# Designing an antibody Fv against a Halocynthiibacter thioredoxin family protein

The target is a thioredoxin family protein from Halocynthiibacter, possibly a single domain of it: MKRRDFIAGAILAVSLPFAAISGETVEYKPGLVDEALAEGKTVFVDFGTDWCTTCAAQKRAVEALRDENPAYDDAITFVYVNWDQYSKDALSKRLKIPRRSVLVALRGNTEIGRVTLGTSKKEIKALLDAALASS

The starting binder is an antibody Fv with a heavy chain (HC) and a light chain (LC): VH: EVKLVESGGGLVKPGGSLKLSCAASGFTISSTAISWVRQTPEKRLEWVATISIDGSSTYSLDSVKGRFTFFRDNARNTLYLQMSSLRSEDTAMYFCSRLDDDLGPAYWGQGTLVTVSS VL: DVLMTQTPLSLPVGLGDQASISCRSSQSLLQYEDYIFLEWYLQKPGQSPKLLIYKASDRASGVPDRFSGSGSGTDFTLKISRVEAEDLGVYYCFQNLQPLFTFGGGTKLEIK

Predicted structure:
């Protein structure tokens, strides 16, 4: 039997529970990004809104790239920050997020890069690849 | 070429209902911010509502909440505005407009006139 | 809500004169010295509004350079260096910072 029986051989049980979680993006709450960075994670942050055309185009590009290369999900924590709600939040202030439609990659105390208003798959892939390389 | 065509306006008594349509061409409304904007007889512009890209949320004037309902019909590439409990202050030319994120309502239709009068 | 106050409400000018229109917002439209969420629109008679200026000072495509926008924070100005007959109509400032988006009350530019 395999699958979720989970107690046979110690090594086997650990790896199987995560097979189906591709494409997860975590909704921001204050402190979430800082906690992930303190745990040594690479974080990719989408500052957007749900009514914004460029935000939607960026989200589609990120989702397509994640579907094409599972290594992004393996190495990167993806976070969505509703900029209408959190534009004055401590995270947005610290990163000086000037507007919606900003993608930012972070690790430790370092900003790896950002895309402001860009929607091309090529430009967004370059940011994701830089985040992956830093992992 | 981007085009927006509003229709469904007319004369209605207070308390009445109308359904406005905004037919879009040259782009797909399913991935685009589109809004309703109205212009009063005094030439004041009021932004009325925006619908989220996935259609799950509506951002609208408090004065129209509960009376105006906003829909996307992606199959027809058309945005609808169902108006009910109309008041004289709802008298206006109603435009639909495409918002670009760097720009506000950059593409406008020609509008459809709603007159609410006894 | 962000209140947008325009002055004057009516602006009579002679052709070839300079015109200046003010807009004040109740909140800053500048975010972190980078983006300014202020736009200007012109509605000519019988037409829908058309974008003139975005980001407070950037001219939209096809807009003549006699139109210039300036300002930051809460105080903004649109100038027309030499008014032409085609410039007549109602000018609106607009904030696109977040919903609910709001327009100024309008300024009618008309011949003396």
């Amino acid at each position: 039997m395999k699958r979720r029986d989970f107690i046979a051989g110690a090594i086997l049980a650990v790896s199987l529970p995560f097979a189906a979680i591709s494409g997860e993006t975590v909704e921001y709450k204050p402190g979430l990004v800082d906690e992930a960075l303190a745990e040594g994670k690479t974080v990719f942050v989408d500052f957007g809104t749900d009514w914004c055309t460029t935000c939607a185009a960026q989200k589609r590009a990120v989702e397509a790239l994640r579907d094409e290369n599972p290594a992004y999900d393996d190495a990167i924590t993806f976070v969505y920050v509703n900029w209408d709600q959190y534009s004055k939040d401590a995270l947005s202030k610290r990163l000086k997020i000037p507007r919606r439609s900003v993608l930012v990659a972070l690790r430790g105390n370092t900003e790896i890069g950002r895309v402001t208003l860009g929607t091309s798959k090529k430009e967004i892939k370059a940011l994701l690849d830089a985040a992956l390389a830093s992992s | 070429e981007v085009k927006l065509v509003e229709s469904g306006g007319g004369l209605v008594k207070p308390g009445g209902s109308l359904k406005l349509s905004c037919a879009a061409s040259g782009f797909t409304i399913s991935s685009t911010a589109i809004s309703w904007v109205r212009q009063t007889p005094e030439k004041r512009l009021e932004w009325v509502a925006t619908i989220s890209i996935d259609g799950s949320s509506t951002y609208s004037l408090d004065s129209v909440k509960g009376r105006f309902t906003f829909f996307r019909d992606n199959a027809r590439n058309t945005l609808y505005l169902q108006m009910s409990s109309l008041r004289s202050e709802d008298t206006a030319m109603y435009f639909c407009s495409r918002l670009d994120d760097d720009l506000g309502p950059a593409y406008w239709g020609q509008g459809t006139l709603v007159t609410v009068s006894s | 809500d962000v209140l947008m106050t325009q002055t004057p409400l009516s602006l009579p000018v002679g052709l070839g004169d300079q015109a200046s229109i003010s807009c004040r917002s109740s909140q800053s439209l500048l975010q972190y010295e980078d983006y300014i969420f202020l736009e200007w629109y012109l509605q000519k008679p019988g037409q829908s509004p058309k974008l003139l200026i975005y980001k407070a000072s950037d001219r939209a495509s096809g807009v003549p350079d006699r139109f210039s926008g300036s300002g930051s924070g809460t105080d903004f100005t649109l100038k027309i260096s030499r008014v032409e007959a085609e410039d007549l109509g109602v000018y609106y400032c607009f904030q696109n910072l977040q919903p609910l988006f709001t327009f100024g009350g309008g300024t009618k530019l008309e011949i003396k």

Numbering runs sequentially along each chain, not by an antibody scheme. All structures and effects on binding described here come from computation, not experiment.

## The site

On one side, the target's D50, W51 and C52 loop leads into a helix bearing T53, T54, A56 and R60. The HC meets this stretch, and the LC also touches W51. On the other side, the LC covers the target's W83 and a positively charged segment running from K93 to R100. CDR-H3 reaches the target's R99, R100 and L117.

Each design is built on the best design so far and compared with it.

## The CDR3 loops and CDR-H1

Q: What does the replacement LC F101Y do?

A: Predicted affinity is much lower, so the starting design stays. Both rings pack on the target's W51, and tyrosine adds a hydrogen bond to its D84. However, the pose shifts. HC D102 gains a salt bridge with the target's R100, while HC A33 and Y59 lose their hydrogen bonds to its T53 and D50. The added hydroxyl may fit only at the expense of the HC's hold.

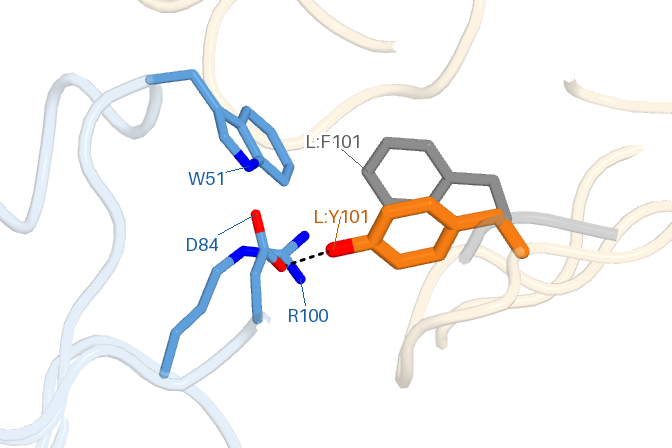
LC F101Y near the target's W51, D84 and R100, with the old binder laid onto the new pose, the old side chain gray, the new one orange and target residues blue. In every panel, a dashed line is a polar contact in that particular model; only those that persist from model to model count as bonds in the text.

Q: How does HC D102E fare?

A: The modelled interface improves, and this becomes the best design so far. Aspartate forms a salt bridge with the target's R99 and packs on its L117. The longer glutamate keeps only the packing, while LC Q31 gains a hydrogen bond to the backbone of the target's S87. These contacts do not clearly explain the gain.

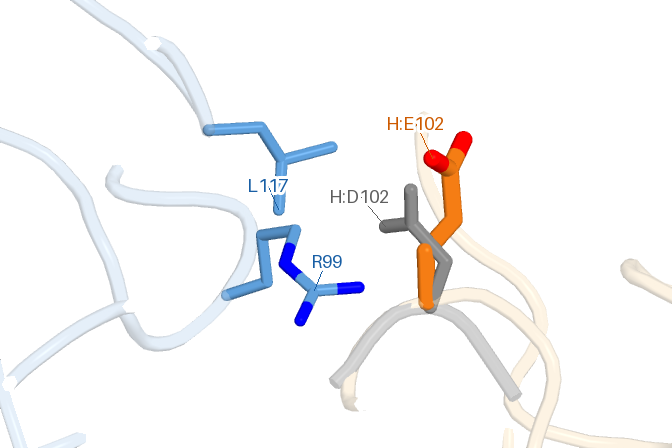
HC D102E beside the target's R99 and L117.

Q: What happens with HC S31Q?

A: Predicted affinity is about the same, and serine stays. Serine only grazes the target's T53, A56 and R60, whereas glutamine reaches R60 to pack and form a hydrogen bond. At the rim of an interface, such a bond may be worth little more than the bonds to water it replaces.

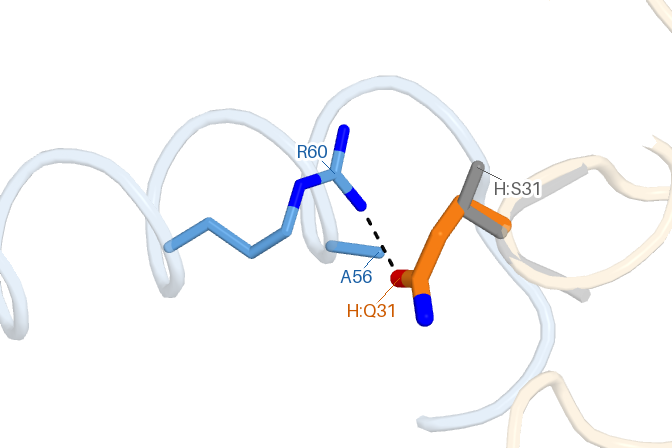
HC S31Q with the target's A56 and R60.

Q: And LC N96D?

A: This design is predicted to bind better, and the replacement is kept. Asparagine hydrogen-bonds through its backbone to the target's R100. Aspartate, nearly the same shape but negatively charged, preserves that bond and adds a salt bridge to the same arginine. The charge pairing probably outweighs the hydrogen bonds lost elsewhere, from the HC D101 backbone to the target's R100 and from LC Q31 to its S87.

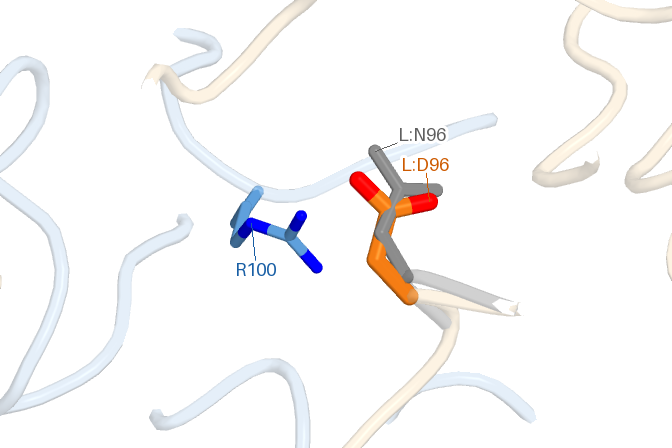
LC N96D next to the target's R100.

## CDR-L1 and CDR-H3

Q: What comes of making HC L103K and LC Q31M together?

A: Predicted affinity is higher, and both are carried forward. Neither leucine nor lysine at HC 103 makes lasting contact with the target. At LC 31, methionine packs on the target's W83 and P98 as glutamine does, and its nonpolar side chain may suit those rings better. Elsewhere, HC S57 gains a hydrogen bond to the target's D50, HC D101 regains its backbone bond to R100, and LC Y32 now packs on S92. Neither replacement is tested alone, so the credit cannot be divided.

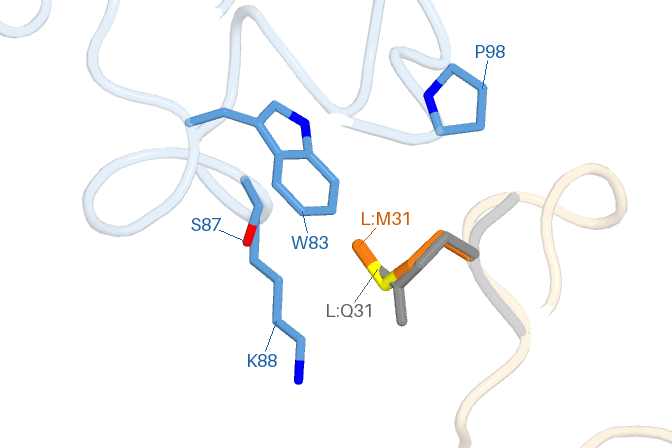
LC Q31M among the target's W83, S87, K88 and P98.

Q: What about HC E102A with LC Y32S?

A: The pair is predicted to impair binding and is set aside. LC Y32 lies along the target's S92, K93, K96 and I97 and hydrogen-bonds to the backbone of S87. Serine retains only K96, through packing and a bond to that residue's backbone. Alanine at HC 102 hardly reaches the target's L117, and HC D101 loses its salt bridge with R99. Removing the broad tyrosine ring is a plausible cause, but either replacement could contribute.

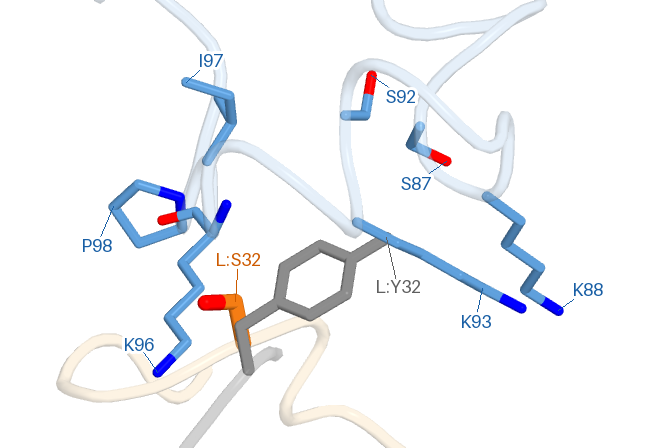
LC Y32S with the target's S87, S92, K93, K96 and I97.

Q: What is the effect of HC E102D, which restores the starting residue?

A: Predicted affinity is essentially unchanged, so glutamate stays. Aspartate now only brushes the target's R99 and L117, where glutamate packs on L117. HC D101 trades its R99 salt bridge and its backbone bond to R100 for hydrogen bonds to the backbone of the target's T53 and T54. Glutamate's earlier advantage thus seems to depend on the surrounding design.

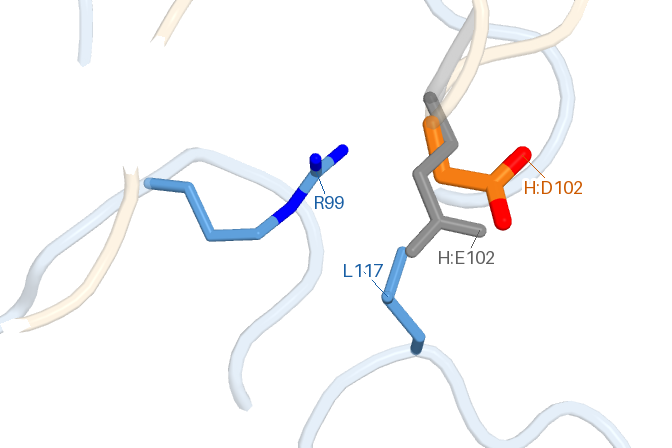
HC E102D near the target's R99 and L117.

## CDR-H1 and CDR-H2

Q: How does HC S31N compare?

A: The modelled interface holds level, and the replacement is not adopted. Like glutamine, asparagine packs on and hydrogen-bonds to the target's R60, which serine scarcely touches. The bond from HC S57 to the target's D50 is lost. Again, reaching R60 brings no net benefit.

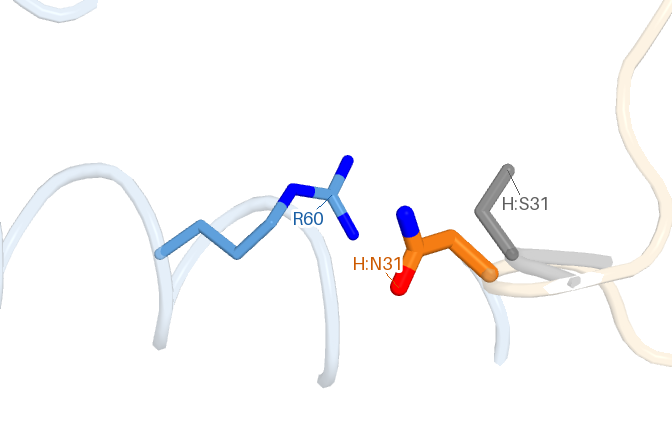
HC S31N beside the target's R60.

Q: And HC S31A?

A: This design is predicted to bind about equally well, so serine remains. Alanine, like serine, makes only glancing contact with the target's T53 and R60, and the HC S57 bond again drops out. With serine, alanine and both amides performing alike, this position appears to contribute little.

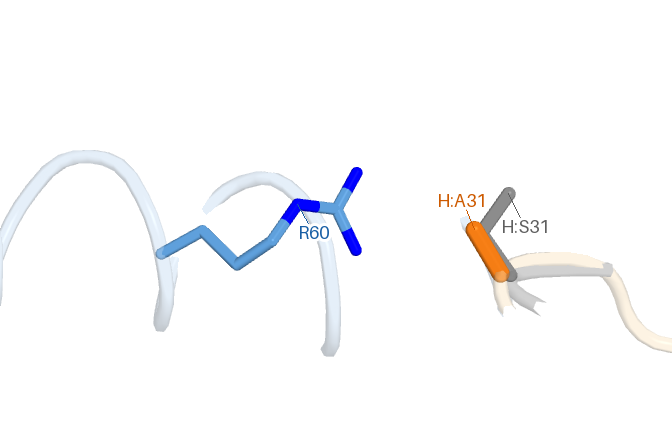
HC S31A with the target's R60.

Q: What does HC T32N do?

A: It leaves predicted affinity much as it is, and is not kept. Threonine and asparagine both merely skim the target's T53. HC D101 gains a backbone hydrogen bond to the target's R99, but with no evident payoff.

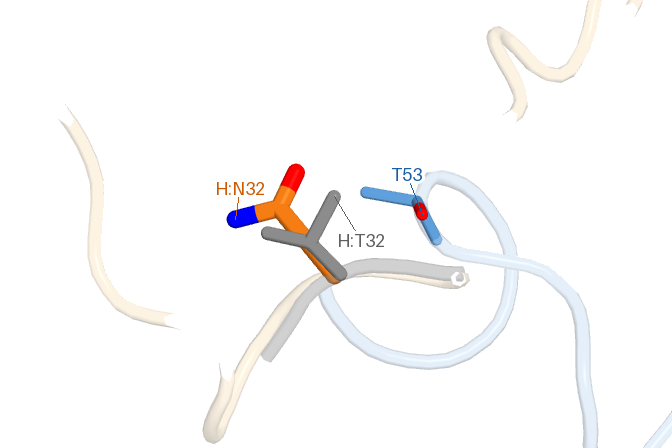
HC T32N near the target's T53.

Q: What follows from HC S52R?

A: There is no clear change in predicted binding, and serine stays. Serine packs on the target's D50. Arginine does too and adds a salt bridge, while HC S57 loses its hydrogen bond to D50. That aspartate already has polar partners, so the new pairing may simply substitute for an old one.

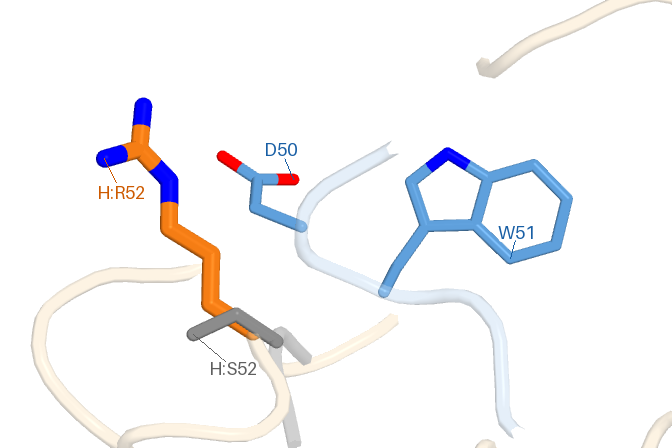
HC S52R with the target's D50 and W51.

## Around the target's P98 and R99

Q: How do HC E102I and LC Y35W fare together?

A: The modelled interface neither improves nor deteriorates appreciably, and neither is kept. Isoleucine packs on the target's L117, as glutamate does. Tryptophan keeps tyrosine's packing on the target's P98 and R99 and extends to L117, but gives up the hydrogen bond to R99. HC D101 also loses its R99 salt bridge. Extra nonpolar contact may offset the polar losses, though the separate effects are unknown.

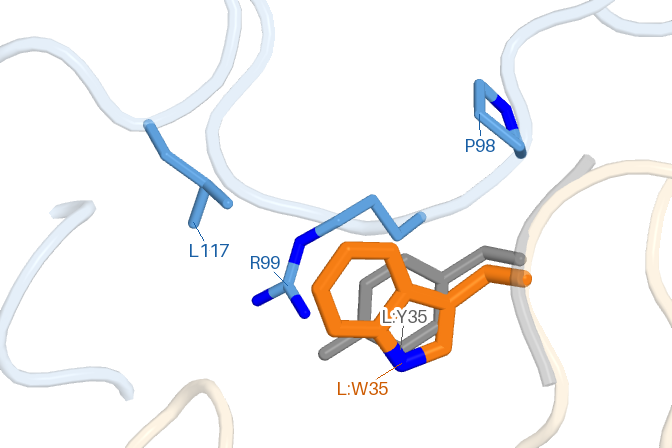
LC Y35W against the target's P98, R99 and L117.

Q: What happens with LC F37I?

A: The design is predicted to bind far worse, and phenylalanine stays. Its ring packs on the target's W83 and R99, whereas isoleucine makes no stable contact. CDR-L1 contacts also rearrange: LC E33 gains a salt bridge with the target's R114, but LC Y32 loses S87 and S92. A flat aromatic ring suits both tryptophan and arginine neighbours, and the shorter, branched isoleucine probably cannot fill its place.

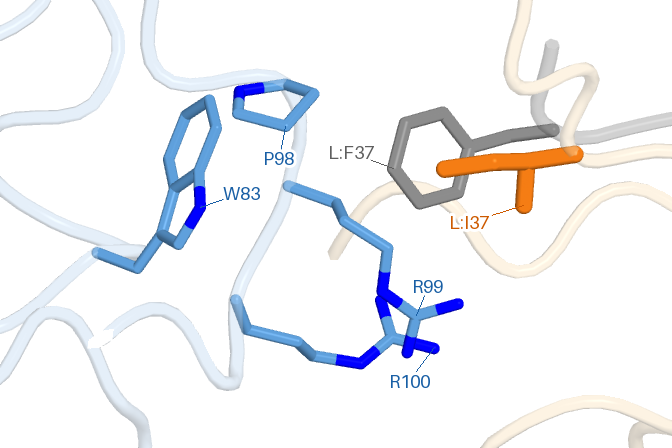
LC F37I with the target's W83, P98, R99 and R100.

Q: And HC D101Q combined with LC F37I?

A: Predicted affinity is far lower, and both are dropped. No reliable bound arrangement emerges, so new contacts cannot be described. In the best design so far, HC D101 forms salt bridges with the target's R99 and R100, hydrogen-bonds to T54 and S101, and packs on C52. Glutamine removes the charge behind those salt bridges. Yet LC F37I, which removes the ring against the target's W83 and R99, is very damaging alone, so the cost of HC D101Q remains uncertain.

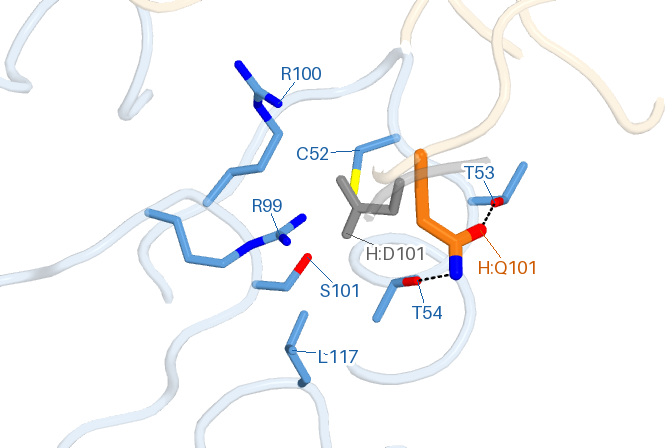
HC D101Q with the target's C52, T54, R99, R100 and S101.

## The whole interface

The best design overall carries HC D102E, HC L103K, LC Q31M and LC N96D. It is predicted to bind far better than the start, and its interface is modelled with confidence.

Its sequence is: VH: EVKLVESGGGLVKPGGSLKLSCAASGFTISSTAISWVRQTPEKRLEWVATISIDGSSTYSLDSVKGRFTFFRDNARNTLYLQMSSLRSEDTAMYFCSRLDDEKGPAYWGQGTLVTVSS VL: DVLMTQTPLSLPVGLGDQASISCRSSQSLLMYEDYIFLEWYLQKPGQSPKLLIYKASDRASGVPDRFSGSGSGTDFTLKISRVEAEDLGVYYCFQDLQPLFTFGGGTKLEIK

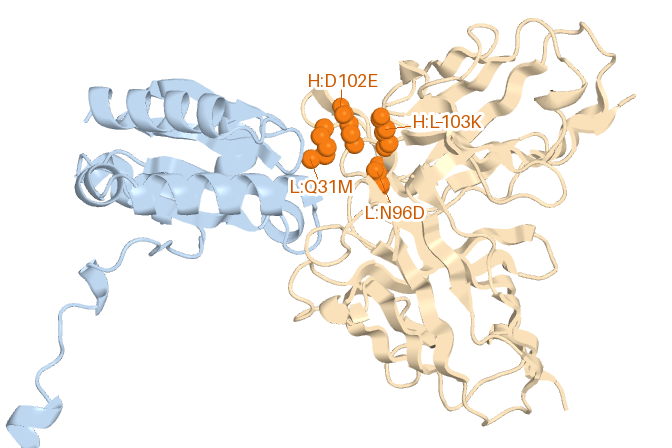
The final complex, with the target pale blue, the binder pale orange and side chains that differ from the start as orange spheres.

## What this target wants from a binder

The predictions favor negative charge facing the target's R99 and R100. Aspartate at LC 96 is the clearest case. HC D101 is also central to the modelled interface, though never replaced alone.

They also favor phenylalanine at LC 37 against the target's W83 and R99, and at LC 101 against its W51. On less direct evidence, they support tyrosine at LC 32 along the target's S92 to I97 stretch, and methionine at LC 31 on its W83 and P98, together with lysine at HC 103. Glutamate at HC 102 helps at first but later matches aspartate.

The replacements tried at HC 31, 32 and 52 offer no predicted gain, even when they add a polar contact. The predictions argue against isoleucine at LC 37, tyrosine at LC 101, and shrinking LC 32 and HC 102 together.